# Designing a minibinder for a MerR family regulator

The target is a MerR family transcriptional regulator from Actinomycetes, and the sequence used may be one domain of it.

Target sequence: MKSSPAVTGSGSTKPTPPRTGVGSVAARFGIATHVLRHWESVGLLTPARDPAGRRRYSEDDIFRVAVILRAKEAGCTLDDIHTMLTTPDRSAVFERRRTQLRARIATAQAALDLIEHASACDHPDFTTCPHFRAAVSERLLRQ

The site includes Val22, Gly23, Ser24, Thr33, His34, Arg37, His38 and Ser41 in helices; Arg49, Gly53, Arg54 and Arg55 in strands; and Arg19, Gly21, Ala32 and Ala52 in loops. The binder is an 86-residue protein that faces it with helix 1, helix 2 and the loop between them.

Starting binder: GKEALLEIIKKLLNIVDKRADAEGENDELEKAADELSPILFRLEKANDEEYEEVLKEFKDFVKEYGFEKDVDELVAEYNAARRAAQ

In silico complex, binder last:
């Protein structure tokens, strides 16, 4: 008889989905496995273990990996992400993130302008080009 | 140095984790990955004195599990990438 007693909560036995170990999940997201192992060690992920001790990422675990990646792309620290996922009062994290992203956009736009000036220059040494030097000087004045 | 060893261990861990999944739940490879991960973590925090101890542990690990060829290939890849960047 292979029936198990019901476990409080979600105790049903389900067919095993496709491979959901740390290697397969990392490959799916194009990241190294040590990244997932680190997130587990800091409490951002808690995948279940099978009887052999292998990690089994659920659909919710996979979605959580995606959320963490999106938040990191937005410049959130792991502490920020932990706060956003575990507390209801997260508006300060979002506001700080919004402000920082706007500053990064401004910096990236200024850097793009410098590259465009340099690439349009026909001087052998683009650092002597009047257009490029003007762009660099303007950035210095705004600091 | 420490930077090279960090990159090599991170890549080896990635290889071993993926092999463990691909080879039909290979218990020995899973155990190897679980032993390698703490070595990486200690290396990340190691000062100069601790580095030599972690390097010795890593070399013993490589010999124990037979990853010498994988490590040789990773070292070659690292050196080739450094030359291309110079």

Every structure and every change in binding described here comes from computation, and none has been checked by measurement. Each step makes substitutions in the template, meaning the best design so far, and is compared with it.

## Step 1: N14D

Q: Binder Asn14, in helix 1, hydrogen-bonds to the backbone of target Thr33. What does aspartate do there?

A: Predicted binding is improved, and N14D enters the template. Asp14 keeps the same hydrogen bond, so the contacts do not explain the gain. A negative charge of the same size may simply suit this arginine-rich site.

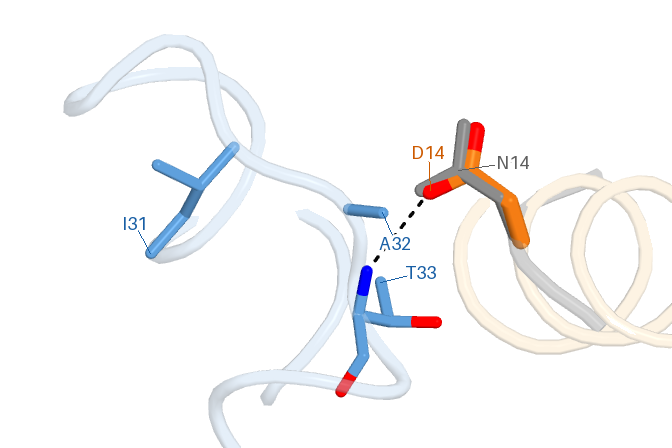
N14D beside target Ile31, Ala32 and Thr33, with the old side chain gray, the new one orange and target residues blue, as in all the close-ups. These views use one predicted model apiece and draw its polar contacts as dashes; the text goes by what most predictions agree on, which may be fewer bonds.

## Step 2: E25Y

Q: Binder Glu25, in the loop, lies against target Arg54. How does tyrosine compare?

A: The variant ranks far worse and is set aside. It cannot be placed reliably on the target. Losing an acid beside an arginine may be costly, or the ring may be too bulky.

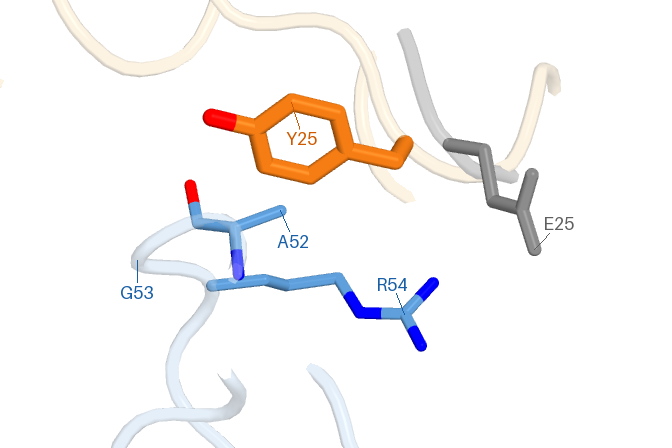
E25Y with target Ala52, Gly53 and Arg54.

## Step 3: A33K

Q: Binder Ala33, in helix 2, only grazes target Arg37. What follows from a change to lysine?

A: Predicted binding is sharply reduced, so Ala33 stays. No dependable model of the complex emerges. Lysine plausibly crowds the interface, and its positive charge would sit near an arginine.

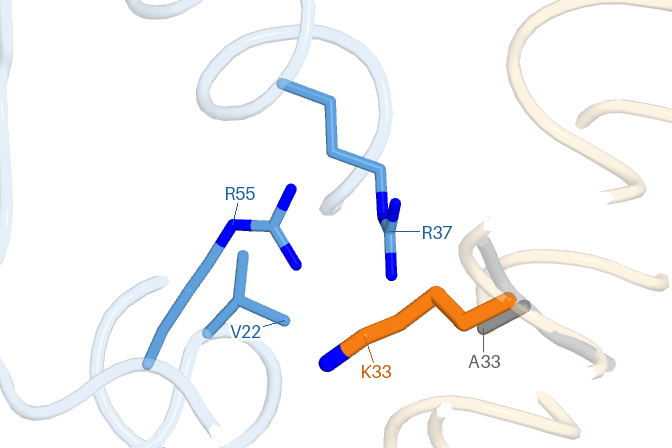
A33K laid onto the template's pose, with target Val22, Arg37 and Arg55.

## Step 4: L13E

Q: Binder Leu13, in helix 1, rests on target His34 and Arg37. What is the effect of glutamate?

A: It is predicted to destabilize the complex greatly and is dropped. The binder's position becomes uncertain. Despite the nearby arginine, this spot probably needs leucine's snug nonpolar fit more than a charge.

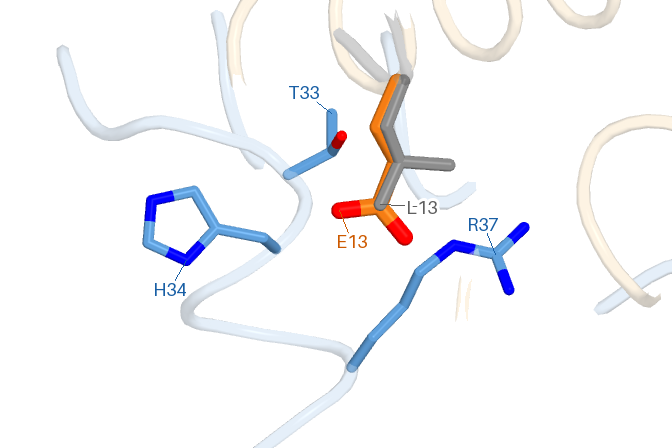
L13E laid onto the template's pose, with target Thr33, His34 and Arg37.

## Step 5: A22R

Q: Binder Ala22, in the loop, makes slight contact with target Arg19. What does arginine change?

A: Predicted binding is essentially unchanged, and the template keeps alanine. The new arginine has no consistent contact with the target, so it may point into solvent.

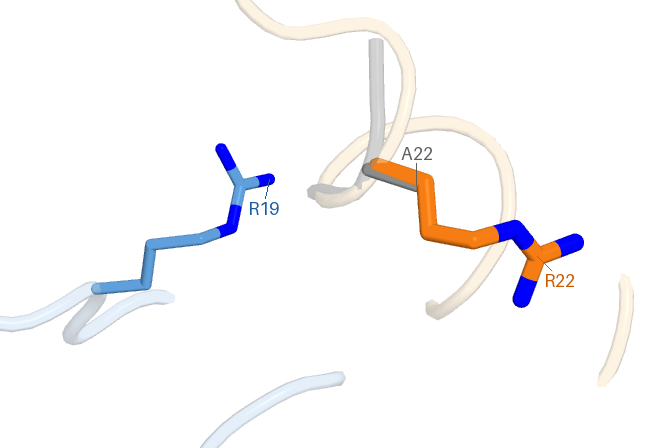
A22R with target Arg19.

## Step 6: A33W

Q: How does tryptophan fare in place of binder Ala33, the helix 2 residue that brushes target Arg37?

A: It ranks much worse and is not kept. The binding arrangement is again unresolved. Since both a charged chain and a neutral ring fare badly here, lack of room is the likeliest shared cause.

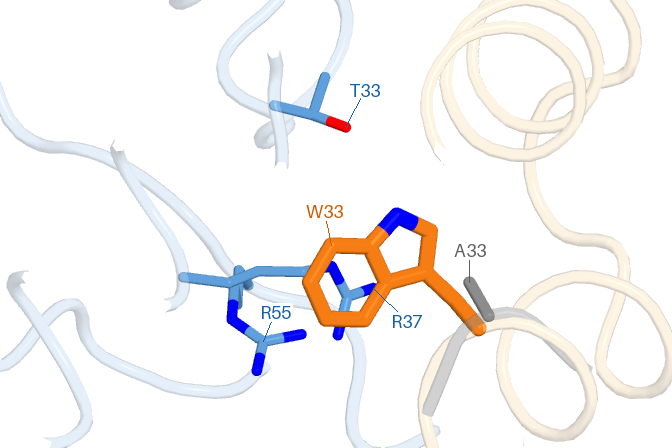
A33W laid onto the template's pose, with target Thr33, Arg37 and Arg55.

## Step 7: E25D

Q: What happens when binder Glu25, the loop residue against target Arg54, is shortened to aspartate?

A: The design ranks about the same, so Glu25 remains. Asp25 still touches Arg54 and now forms a salt bridge with it, without a clear net gain. Either acid seems to serve here.

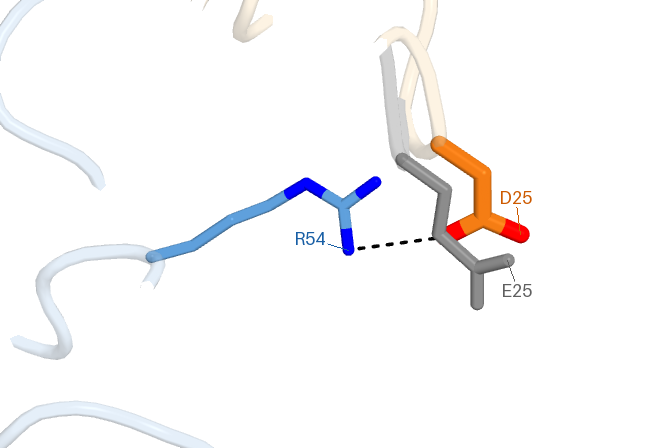
E25D with target Arg54.

## Step 8: D17Y

Q: Binder Asp17, in helix 1, contacts target Val22, touches and hydrogen-bonds to Thr33, and forms a salt bridge with Arg37. What does tyrosine bring?

A: Predicted binding is greatly reduced, and the template keeps Asp17. The model gives no trustworthy placement. Tyrosine forfeits the salt bridge and, with these neighbors, apparently cannot make up for it.

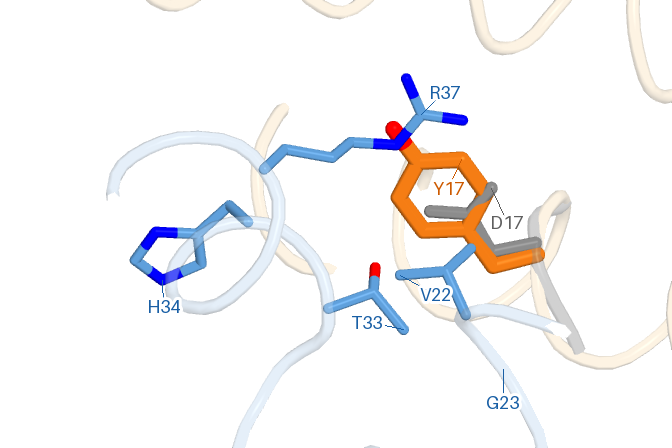
D17Y laid onto the template's pose, with target Val22, Gly23, Thr33, His34 and Arg37.

## Step 9: S37L

Q: Binder Ser37, in helix 2, sits against target Arg37. How does leucine do?

A: This variant ranks far worse and is discarded. Its modelled position is too uncertain to show a cause. Leucine's branched shape may fit poorly against the arginine.

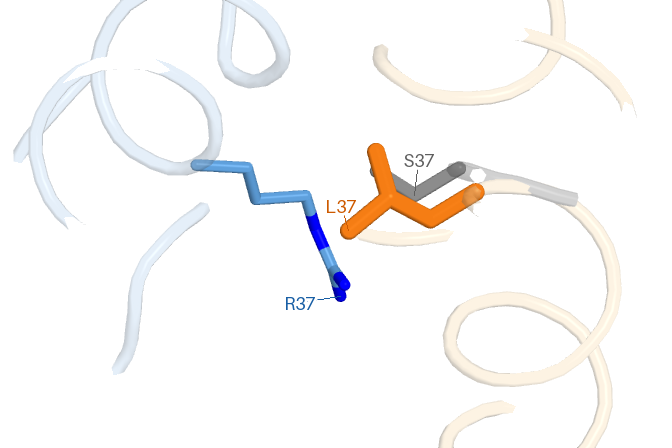
S37L with target Arg37.

## Step 10: S37F

Q: And if the same binder Ser37, next to target Arg37, becomes phenylalanine?

A: The substitution is predicted to stabilize the complex, and S37F is carried forward. Phe37 covers target Arg37 and reaches His38 and Ser41. Elsewhere, binder Asp21 and Glu30 gain salt bridges with target Arg19. A flat aromatic ring can lie against arginine and histidine in a way leucine cannot, which may explain the contrast.

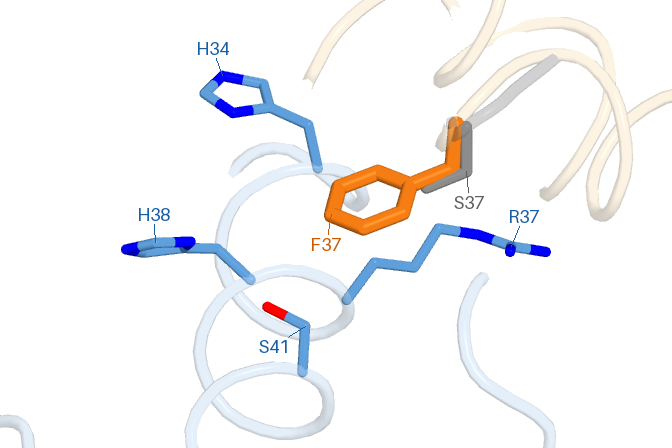
S37F with target His34, Arg37, His38 and Ser41.

## Step 11: D21E

Q: Binder Asp21, in helix 1, touches target Gly21 and Gly23 and pairs with Arg19. It also hydrogen-bonds to the backbone of Gly23 and Ser24 and to the Ser24 side chain. What does the longer glutamate do?

A: Predicted binding shows no real change, and Asp21 is retained. Glu21 keeps the hydrogen bonds and lies against target Gly21 and Ser24, while the salt bridges from binder positions 21 and 30 to Arg19 disappear. This suggests that the hydrogen bonds matter more. Backbone NH groups at the start of a helix are natural partners for either acid.

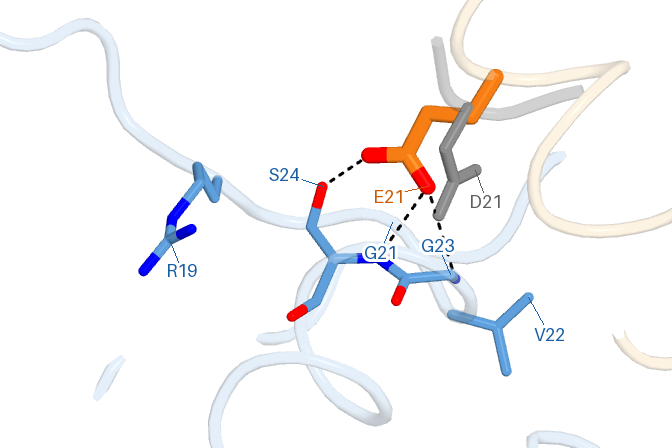
D21E with target Arg19, Gly21, Val22, Gly23 and Ser24.

## Step 12: D17Y, K18F and F41M

Q: In binder helix 1, Asp17 engages target Val22, Thr33 and Arg37, and Lys18 lies on Gly23 and Ala27. In helix 2, Phe41 skims target His38 and Ser41. What if they become tyrosine, phenylalanine and methionine, respectively?

A: The combination ranks better, and all three substitutions join the template. Tyr17 lies against target Val22, Thr33 and Arg37 and hydrogen-bonds to Arg37 and Arg55. Phe18 covers Gly23 and Thr33, while Met41 only brushes His38.

Other contacts shift too. Binder Asp14 adds a hydrogen bond to the Thr33 side chain, and Glu30 gains a salt bridge and a backbone hydrogen bond with target Arg55. Binder Leu13 leaves Arg37, and Glu25 and Asp27 largely release Arg54.

No single substitution can take the credit. D17Y alone ranked far worse before Phe37 was present, so its value seems to depend on its surroundings. The neighboring rings may together form a surface that fits over Val22, Gly23 and Thr33.

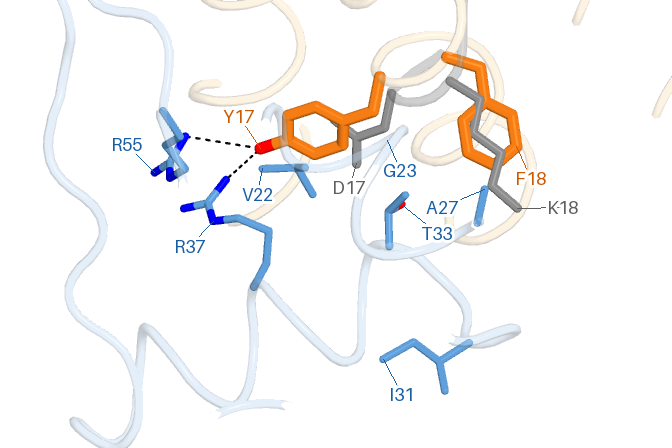
D17Y and K18F with target Val22, Gly23, Ala27, Ile31, Thr33, Arg37 and Arg55.

## Step 13: A22E

Q: Binder Ala22, in the loop, still lightly touches target Arg19. What comes of glutamate here?

A: Predicted binding is steeply reduced, and alanine stays. No reliable complex is modelled, and the contacts offer no explanation. Arginine was tolerated in an earlier template, so size alone is an unlikely cause. Repulsion from the binder's own nearby acids is one possibility.

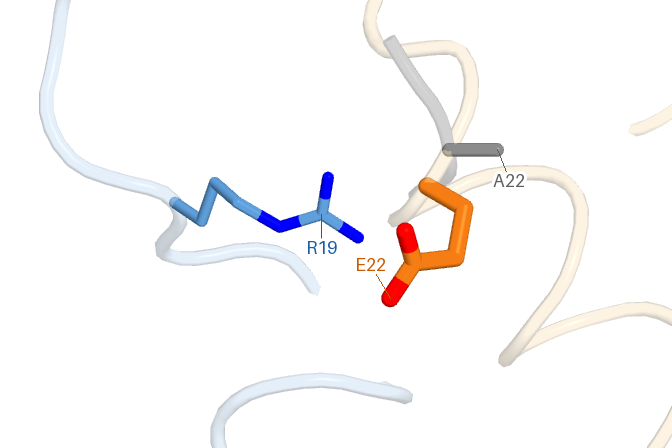
A22E laid onto the template's pose, with target Arg19.

## Step 14: F18E

Q: Binder Phe18, in helix 1, covers target Gly23 and Thr33. How does glutamate compare?

A: It ranks far worse, so Phe18 is kept. The binder has no well-defined placement. This patch offers an acid no charged partner and probably prefers nonpolar cover, from a ring or from the long stem of the original lysine.

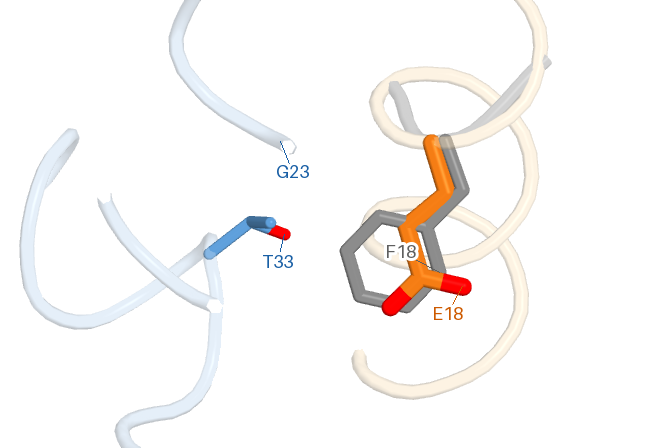
F18E laid onto the template's pose, with target Gly23 and Thr33.

## Step 15: L13Y

Q: Binder Leu13, in helix 1, now rests just on target His34. What results from tyrosine?

A: The change is predicted to destabilize the complex strongly, and leucine remains. Tyr13 touches more of the target, spanning Thr33, His34 and Arg37. However, binder Tyr17 loses its packing and hydrogen bond with Arg37, and binder Asp34 loses its salt bridge to it. The ring appears to displace more valuable partners. Together with L13E, this points to a need for a medium-sized nonpolar side chain.

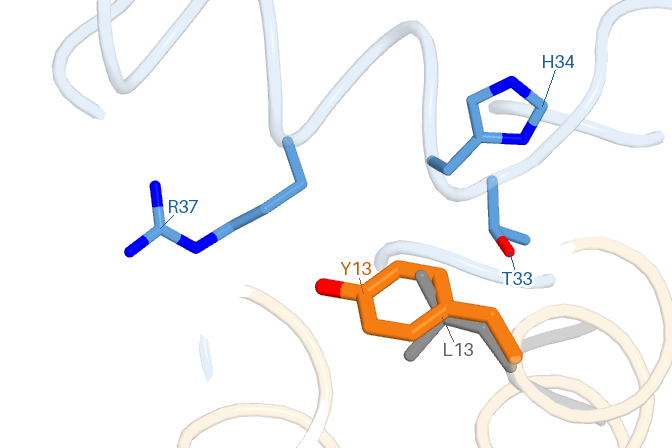
L13Y with target Thr33, His34 and Arg37.

## Step 16: D14Y, Y17N and D27S

Q: In binder helix 1, Asp14 hydrogen-bonds to target Thr33, and Tyr17 engages Val22, Thr33, Arg37 and Arg55. In helix 2, Asp27 lightly contacts Ala52 and Arg54. What if they become tyrosine, asparagine and serine, respectively?

A: Predicted binding is heavily reduced, and none is adopted. The model cannot settle the binder's position. Removing a central ring and two acids could cost both packing and charge attraction, but the individual effects cannot be separated.

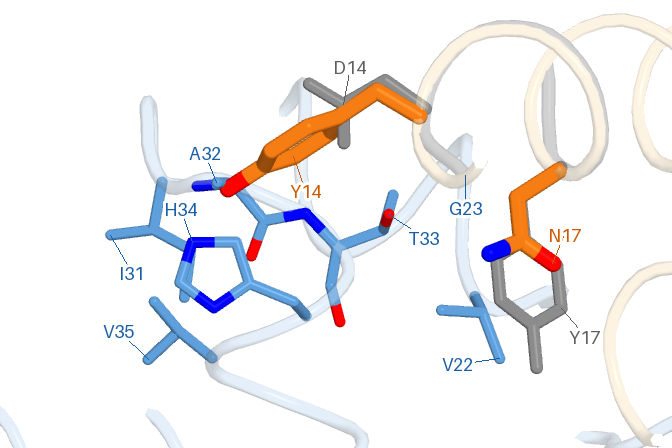
Y17N and D14Y laid onto the template's pose, with target Val22, Gly23, Ile31, Ala32, Thr33, His34 and Val35.

## Step 17: D21S, E25Q and D34Q

Q: Binder Asp21, in helix 1, hydrogen-bonds to target Gly23 and Ser24, and Glu25, in the loop, grazes Arg54. Asp34, in helix 2, forms salt bridges with target Arg37, Arg49 and Arg55. What if Asp21 becomes serine and the other two glutamine?

A: The variant ranks far worse and leaves the template as it is. Its docking is uncertain. Neutralizing these acids probably weakens attraction to the basic site, though no one substitution can be blamed.

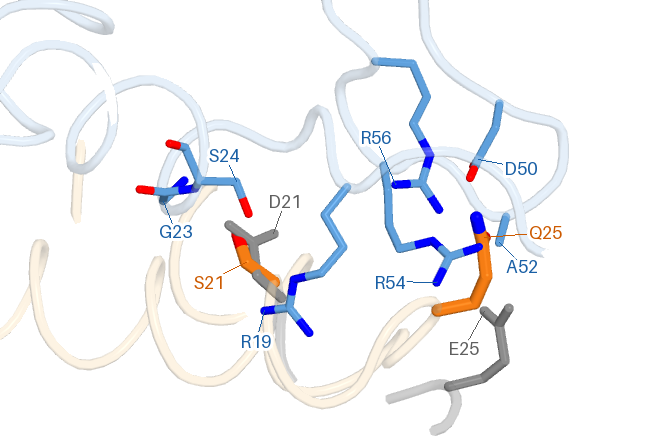
D21S and E25Q laid onto the template's pose, with target Arg19, Gly23, Ser24, Asp50, Ala52, Arg54 and Arg56.

## The resulting design

The best design is the one from step 12, carrying N14D, D17Y, K18F, S37F and F41M. It ranks far better than the start, and its interface is predicted with confidence.

Final binder: GKEALLEIIKKLLDIVYFRADAEGENDELEKAADELFPILMRLEKANDEEYEEVLKEFKDFVKEYGFEKDVDELVAEYNAARRAAQ

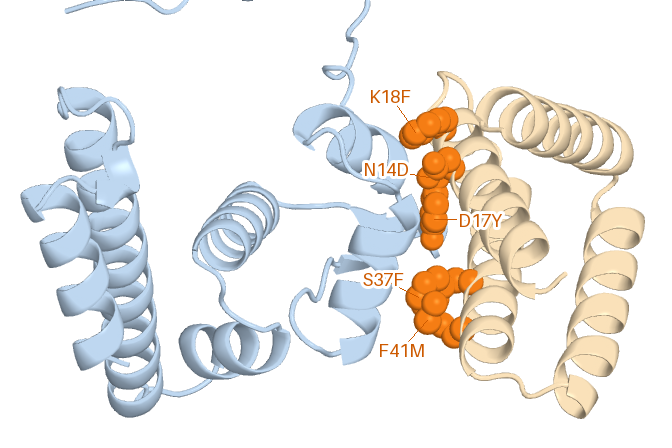
The whole final complex, with the target pale blue, the binder pale orange and side chains that differ from the start as orange spheres.

## What this target wants

The predictions favor an aromatic center supported by well-placed acids. Binder Phe37 lies over target Arg37, His38 and Ser41. Tyr17 and Phe18 cover Val22, Gly23 and Thr33, although tyrosine at 17 is favored only in combination with other substitutions. Binder Leu13 rests on target His34, as do Lys10 and Leu40, which were never varied.

Among the binder's acids, Asp14 bonds to target Thr33, and either acid at 21 serves Gly23 and Ser24. Glu30 and Asp34 meet the arginine cluster, with Asp34 reaching Arg37, Arg49 and Arg55, though neither was changed alone.

The predictions argue against large side chains at binder position 33, glutamate or tyrosine at 13, tyrosine at 25, leucine at 37, and removing several acids at once. They also disfavor glutamate at 18 or 22, so even on this basic surface, negative charge appears to help only in the right place.